The target is an NAD-dependent DNA ligase adenylation domain-containing protein from Thermoactinomyces.

Target sequence: MTKYKLTPLERIEALRRNILIHSCLYYVLDSPIWDDATYDAKARELAELQRKYPEEAKRGVYAEEFADFSESVTGFNLPIRGEWVVNKALYLRRLHDEKIKGGRADET

Starting nanobody, numbered sequentially along the chain: QVQLQESGGGLVQAGGSLRLSCTYSGQTSGIIYVGWFRQAPGKERETVATIEKLGGGTQYADAVKGRFTISRDNAKDTVYLEMNSLKPEDTAVYYCASLRALPSGGTEENWGQGTQVTVSS

Predicted structure:
């Protein structure tokens, strides 16, 4: 019995969003959460999915911005300064900083 | 700022090989790419190869395609240039340089001091 799986388009869209958010954390906020190897793996996965599913790659959020995306395309030139991307990046940074500091229960 | 230090230059016979290393340090978050550039006497400095810190995308000058390979080891903050099938025309000072994104939205360019590569006939 097969569990629910993301469609190819849903996987592509999730990776597009995550690449934008983590590129913003790295290039704009100087506060990376993903290490370089994780970023590379996600960028490669997105590039492979877009090549494997070319019709899906033409659709969904940020389709135009990722139209020529490959593992050789820099995240710096993607739309990493948009309001939604920045707000998500700031939220993740706050959560990550709280985790590193031992959480809210350690308030001395 | 990013500080860069090249090593591995020297004298080599035509047809030989050499490996350059560039170790960078300092404010290394936000680096977009690290690259190798060269300048022969009386010539303009030219791009040899670049590699993106994230994603690992590479670019090469036409004159070195198929002979030179740029690679990175981000755990060691190091970029390499493997130079094979060297020609006298490859004789130059080789510089390592980085381009880093600034939080302000601009970029910062930093250069090493260079290492001499001499290819004899």
């Amino acid at each position: 019995m097969t569990k629910y799986k993301l469609t190819p388009l849903e996987r592509i869209e999730a990776l597009r969003r995550n690449i934008l958010i983590h590129s913003c954390l790295y290039y704009v906020l100087d506060s990376p959460i993903w290490d370089d190897a994780t970023y590379d793996a996600k960028a490669r996965e997105l590039a492979e999915l877009q090549r494997k599913y070319p019709e899906e790659a033409k659709r969904g959020v940020y389709a135009e911005e990722f139209a020529d995306f490959s593992e050789s395309v820099t995240g710096f030139n993607l739309p990493i300064r948009g309001e939604w991307v920045v707000n998500k990046a700031l939220y993740l940074r706050r959560l990550h900083d709280e985790k590193i500091k031992g959480g809210r229960a350690d308030e001395t | 700022q990013v500080q860069l230090q090249e090593s591995g230059g020297g004298l080599v016979q035509a047809g030989g090989s050499l490996r350059l290393s560039c170790t960078y340090s300092g404010q290394t978050s936000g680096i977009i790419y690290v690259g190798w550039f060269r300048q022969a006497p009386g010539k303009e400095r030219e791009t040899v190869a670049t590699i993106e810190k994230l994603g690992g995308g590479t670019q090469y000058a036409d004159a070195v395609k198929g002979r030179f390979t740029i690679s990175r080891d981000n755990a060691k903050d190091t970029v390499y240039l493997e130079m094979n099938s060297l020609k006298p025309e490859d004789t130059a000072v080789y510089y390592c340089a980085s381009l880093r994104a600034l939080p302000s939205g601009g970029t910062e360019e930093n250069w090493g001091q260079g290492t001499q590569v001499t290819v004899s006939s």

All structures and outcomes here are computed, so the rankings reflect predictions and not measured affinities.

Problem 1. The nanobody receives two substitutions, Ser29 to Arg in CDR1 and Glu52 to Leu in CDR2. How does it compare with the start?

Solution. It ranks far higher. Arg29 replaces a hydrogen bond to target Asp30 with a salt bridge and rests against target Pro32. Leu52 gives up a hydrogen bond to the backbone of target Thr74 but packs against that residue and Ser72. Nearby, binder Ile32 reaches target Thr74, and binder Gly57 forms a backbone hydrogen bond with target Glu71. Either substitution could drive the gain. Both enter the working design, which is the basis for comparison until a trial outranks it.

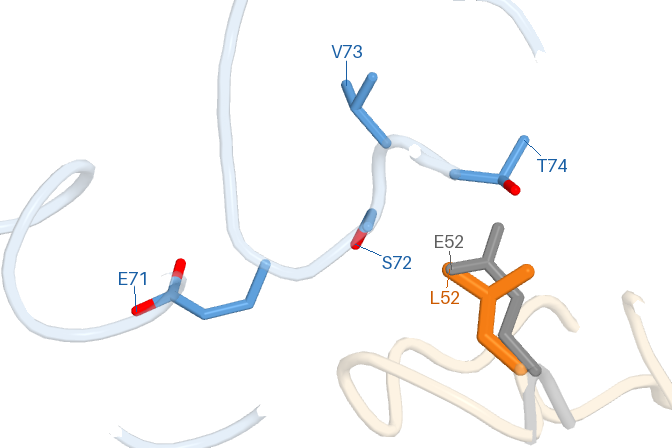
Glu52 to Leu beside target Glu71 to Thr74, with the old side chain gray, the new one orange and target residues blue. The close-ups each come from a single predicted structure, whose polar contacts are dashed; some don't hold up in repeat predictions, and the text doesn't count them.

Problem 2. What follows from changing Leu52 to His?

Solution. The calculation strongly disfavors it. His52 still touches target Thr74 but not Ser72, and the contacts just gained by binder Ile32 and Gly57 disappear. A flat, polar ring probably fits this target loop less well than leucine's flexible hydrocarbon.

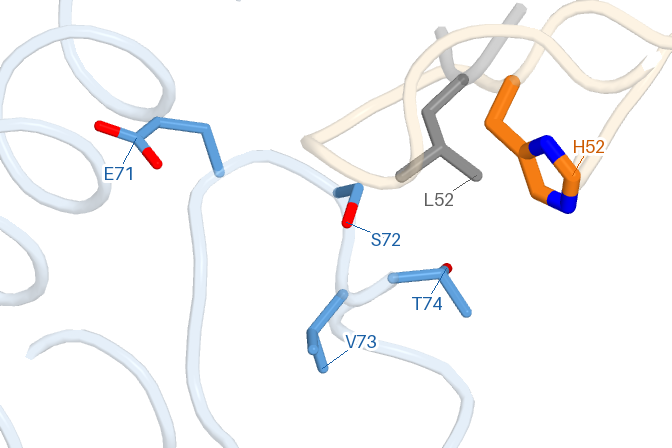
Leu52 to His beside target Glu71 to Thr74.

Problem 3. How do Ile31 to Phe in CDR1 and Leu52 to Tyr fare together?

Solution. The pair ranks far lower. Phe31 keeps the backbone hydrogen bond to target Tyr26, and Tyr52 adds target Val73 to leucine's contacts, but binder Asn74 stops packing against target Asp36. The added bulk may shift the nanobody, though neither ring can be blamed alone.

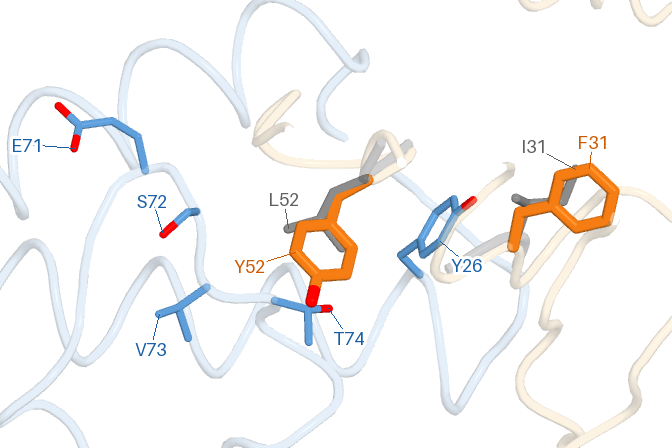
Ile31 to Phe and Leu52 to Tyr, with target Tyr26 and Glu71 to Thr74.

Problem 4. What happens in CDR2 with Gly56 to Arg and Gly57 to Asn?

Solution. This trial is heavily disfavored, and the nanobody cannot be placed reliably. In the working design, Gly56 grazes target Asp40 and Gly57 bonds to the backbone of target Glu71. The loop may need glycine's small size or backbone freedom at one or both positions.

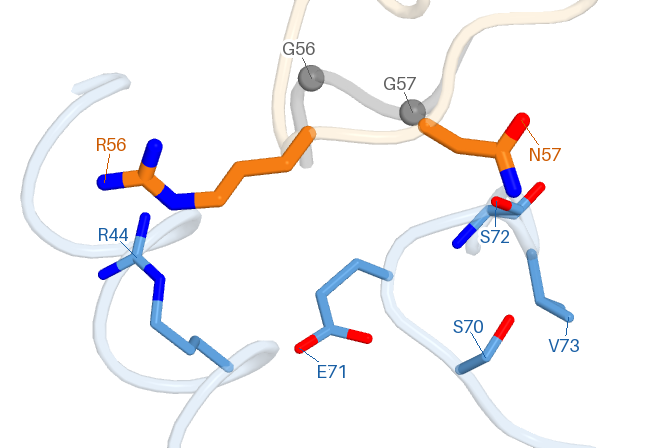
Gly56 to Arg and Gly57 to Asn, overlaid on the earlier pose near target Arg44 and Ser70 to Val73.

Problem 5. Where do Gly30 to Asn in CDR1 and Lys53 to Tyr in CDR2 leave the design?

Solution. It ranks much lower, with no dependable model of the complex. Gly30 ordinarily makes a backbone hydrogen bond to target Tyr26, and Lys53 a salt bridge to target Asp36. Tyrosine cannot supply that charge, which may be part of the cost.

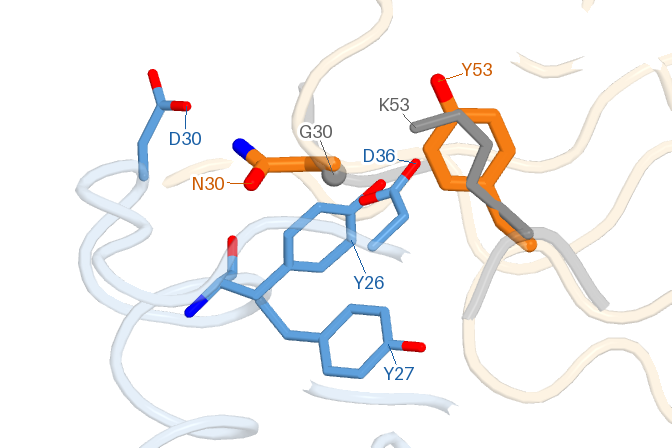
Gly30 to Asn and Lys53 to Tyr, overlaid on the earlier pose near target Tyr26, Tyr27, Asp30 and Asp36.

Problem 6. What is the effect of Gly30 to Ser with Lys53 to His?

Solution. The calculation disfavors the pair. Ser30 loses the backbone bond to target Tyr26, although binder Arg29 picks one up. His53 offers target Asp36 a hydrogen bond in place of the salt bridge. Together with the previous trial, this suggests that the glycine, the positive charge or both matter.

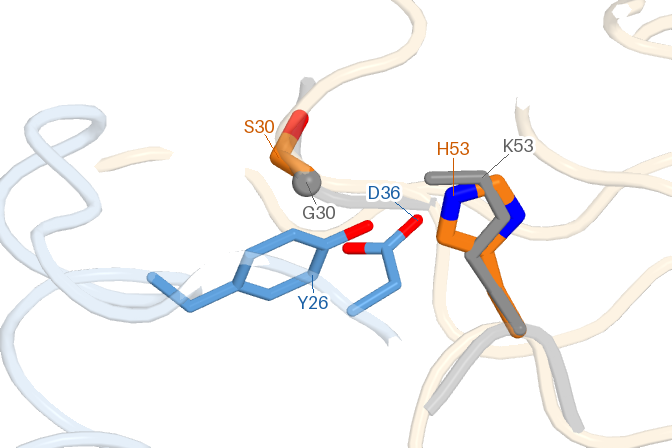
Gly30 to Ser and Lys53 to His, with target Tyr26 and Asp36.

Problem 7. How does Leu52 to Tyr perform alongside Gly57 to Lys?

Solution. The variant ranks lower. Tyr52 holds only target Thr74, while Lys57 leans on target Ser72 and loses the backbone bond to Glu71. Binder Ile32 and Thr107 also slip off target Thr74 and Phe76, respectively, suggesting that the larger side chains unsettle neighboring loops.

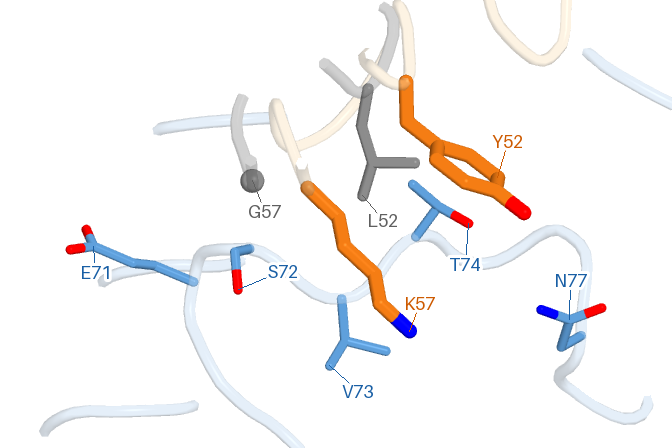
Leu52 to Tyr and Gly57 to Lys, with target Glu71 to Thr74 and Asn77.

Problem 8. What comes of Arg29 to Lys plus Thr107 to Val in CDR3?

Solution. These substitutions are disfavored. Lys29 stays positive but only brushes target Tyr26 and Asp30, losing both the salt bridge and the packing on Pro32. Val107 meets target Phe76 as threonine does, so position 29 is the likelier cause.

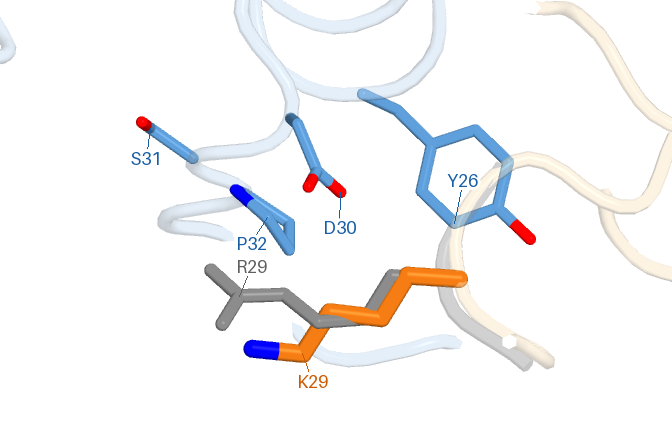
Arg29 to Lys, with target Tyr26 and Asp30 to Pro32.

Problem 9. How does the design respond to Gly55 to Leu in CDR2?

Solution. It ranks higher, and Leu55 joins the working design. The backbone hydrogen bond to target Asp40 survives, and the new side chain packs against target Asp40, Ala43 and Glu71, spanning a helix and a loop. This extra burial apparently outweighs what is lost: binder Gly30 and Gly57 give up their backbone bonds, and Leu52 leaves target Ser72.

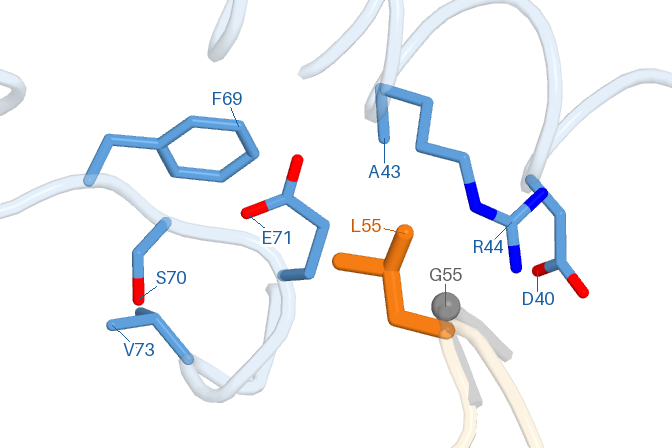
Gly55 to Leu among target Asp40, Ala43, Arg44, Phe69 to Glu71 and Val73.

Problem 10. What results from Leu54 to Phe and Leu55 to Val, both in CDR2?

Solution. The design ranks far lower. Leu54 nestles among target Tyr26, Tyr27, Asp36 and Tyr39, whereas Phe54 trades Tyr27 for Asp40. The shorter Val55 keeps its backbone bond but packs only on target Ala43. Both residues remain hydrophobic, so shape is the probable issue.

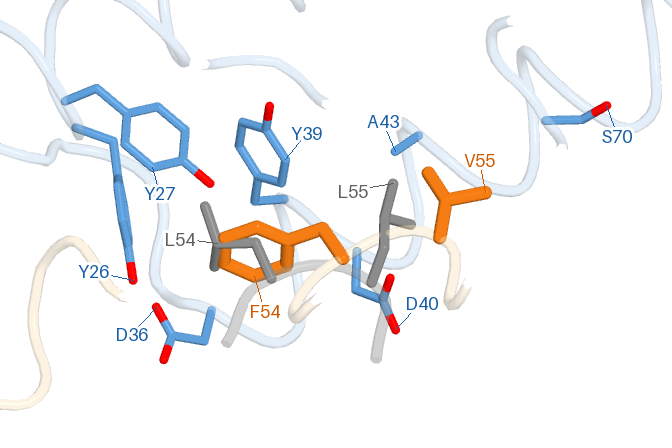
Leu54 to Phe and Leu55 to Val, with target Tyr26, Tyr27, Asp36, Tyr39, Asp40, Ala43 and Ser70.

Problem 11. How does the calculation treat Arg29 to Tyr with Ala101 to Ile in CDR3?

Solution. It strongly disfavors them. Tyr29 packs on target Asp30 and Pro32 without a salt bridge, though binder Arg100 now forms one with Asp30. Ile101 touches target Tyr27 and Phe76 just as alanine does. These contacts do not explain so large a drop.

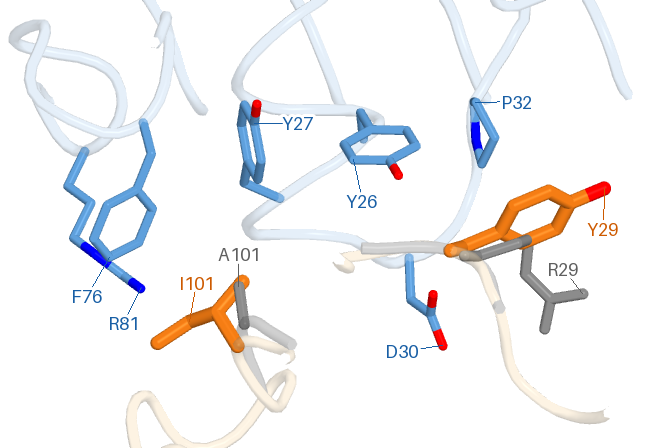
Arg29 to Tyr and Ala101 to Ile, with target Tyr26, Tyr27, Asp30, Pro32, Phe76 and Arg81.

Problem 12. What if Ala101 to Ile accompanies Leu55 to Tyr?

Solution. This trial also ranks far lower. Yet Tyr55 hydrogen-bonds to the backbone of target Ala43 and extends to Arg44, Phe69 and Ser70, and binder Gly57 regains its bond to target Glu71. Ile101 is common to this trial and the previous one, so crowding at target Tyr27 and Phe76 is a plausible but unproven cause.

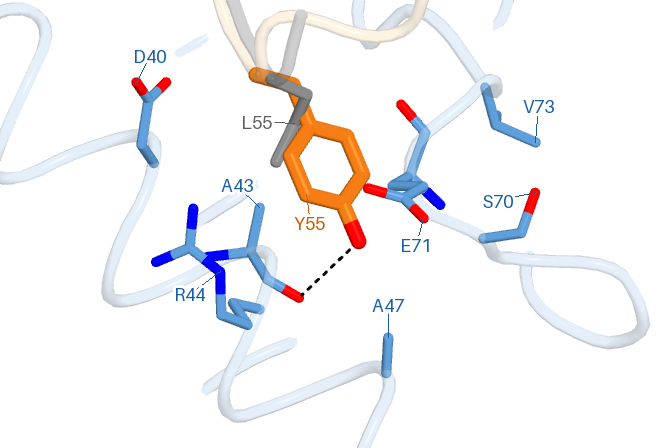
Leu55 to Tyr among target Asp40, Ala43, Arg44, Ala47, Ser70, Glu71 and Val73.

Problem 13. How do Leu54 to Tyr and Ala101 to Phe compare with the working design?

Solution. They are sharply disfavored, and no trustworthy pose emerges. Leu54 and Ala101 both lie against target Tyr27, and there may be too little room for larger rings around it.

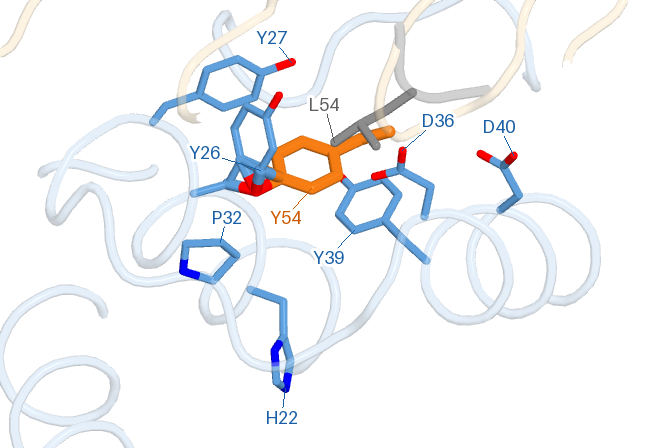
Leu54 to Tyr, with target His22, Tyr26, Tyr27, Pro32, Asp36, Tyr39 and Asp40.

Problem 14. What do Leu52 to Ile and Leu54 to Met do?

Solution. The variant ranks much lower, and its placement is uncertain. Size and hydrophobicity change little, so leucine's particular branching may matter against target Thr74, among the target tyrosines, or at both sites.

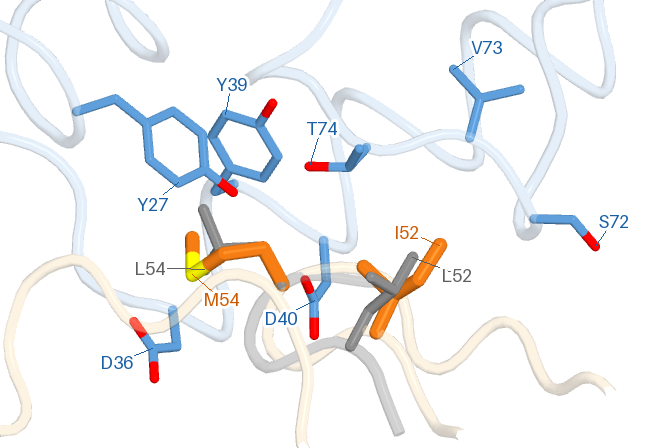
Leu52 to Ile and Leu54 to Met, with target Tyr27, Asp36, Tyr39, Asp40 and Ser72 to Thr74.

Problem 15. What is the outcome of Arg29 to Ile with Pro103 to Gly in CDR3?

Solution. The calculation favors the pair, and both enter the working design. Ile29 forfeits the salt bridge but packs on target Tyr26 as well as Asp30 and Pro32, and binder Gly30 recovers its bond to Tyr26. Pro103 only skims the target, whereas Gly103 makes a backbone hydrogen bond to target Arg81, perhaps because the loop is freer. The credit cannot be divided, but the salt bridge is dispensable in this combination.

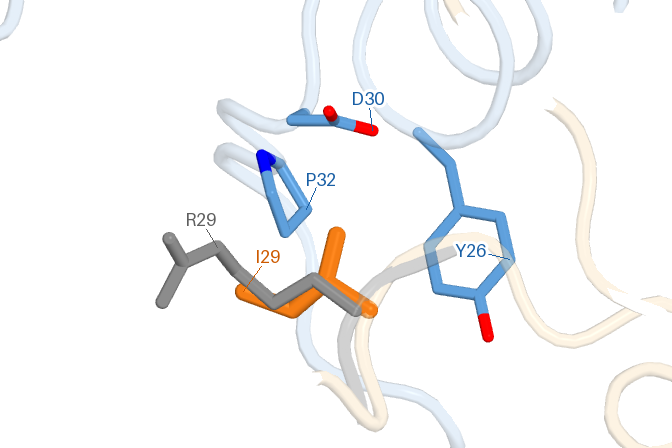
Arg29 to Ile, with target Tyr26, Asp30 and Pro32.

Problem 16. How does Ile29 to Leu fare with Leu55 to Gly?

Solution. A far lower rank results. Leu29 misses target Tyr26, and Gly55 retains only its backbone bond to target Asp40. The lost packing at position 55 probably contributes, since leucine outranks glycine there in trial 9.

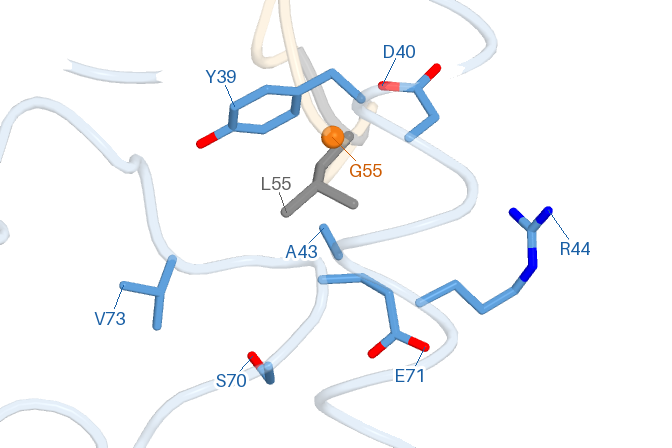
Leu55 to Gly among target Tyr39, Asp40, Ala43, Arg44, Ser70, Glu71 and Val73.

Problem 17. What follows from Leu52 to Ile and Thr107 to Trp?

Solution. The pair is strongly disfavored. Ile52 touches target Val73 and Thr74, as Leu52 now does, but Trp107 loses threonine's packing on target Phe76 and finds no stable partner. That loss is the visible change, although isoleucine's shape may also cost something.

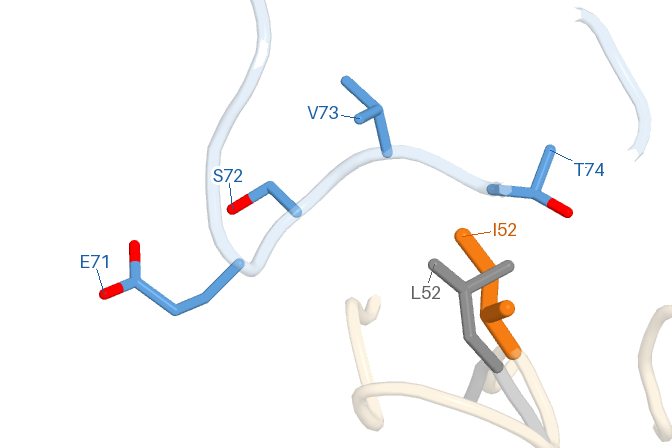
Leu52 to Ile beside target Glu71 to Thr74.

Problem 18. What is the effect of Gln27 to Lys in CDR1?

Solution. The rank is essentially unchanged, and the working design keeps Gln27. Lysine turns a glancing contact with target Asp30 into a salt bridge. If that pair is exposed to water, it may gain little over leaving both charges solvated.

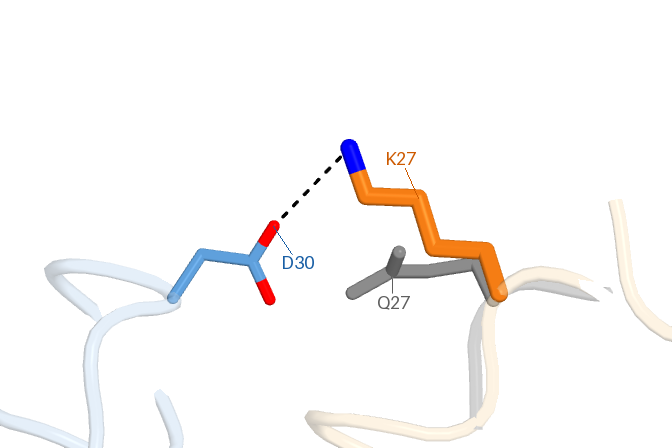
Gln27 to Lys beside target Asp30.

The best design overall comes from trial 15 and carries Ser29 to Ile, Glu52 to Leu, Gly55 to Leu and Pro103 to Gly. It ranks far higher than the start, and its interface is predicted with confidence.

Final sequence: QVQLQESGGGLVQAGGSLRLSCTYSGQTIGIIYVGWFRQAPGKERETVATILKLLGGTQYADAVKGRFTISRDNAKDTVYLEMNSLKPEDTAVYYCASLRALGSGGTEENWGQGTQVTVSS

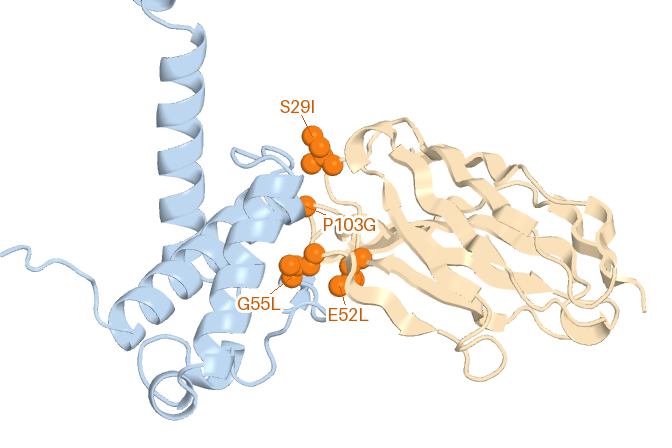
The final complex, with the target pale blue, the nanobody pale orange and side chains that differ from the start as orange spheres.

Against this target, the predictions favor closely fitted aliphatic side chains. In CDR2, that means Leu52 against target Val73 and Thr74, Leu54 among target Tyr26, Tyr27 and Tyr39, and Leu55 between target Ala43 and Glu71. The evidence is most direct at positions 52 and 55, where single substitutions are tested. In CDR1, Ile29 covers target Tyr26 and Pro32. Binder Ile32 and the small Ala101 meet target Tyr27 and Phe76, with Thr107 also on Phe76.

Polar contacts surround this packing. Binder Lys53 and framework Arg72 supply positive charge to target Asp36 and Asp40, respectively, and framework Asn74 hydrogen-bonds to Asp36. The backbones of binder Gly30 and Ile31 bond to target Tyr26, and those of Leu102 and Gly103 to target Arg81.

The predictions favor keeping glycine at binder positions 30, 56 and 57, and avoiding rings at 52 and 54 or bulk at 101 and 107, though most of this rests on paired substitutions. They give no assured reward for an extra salt bridge to target Asp30, or for a larger side chain simply because it touches more of the target.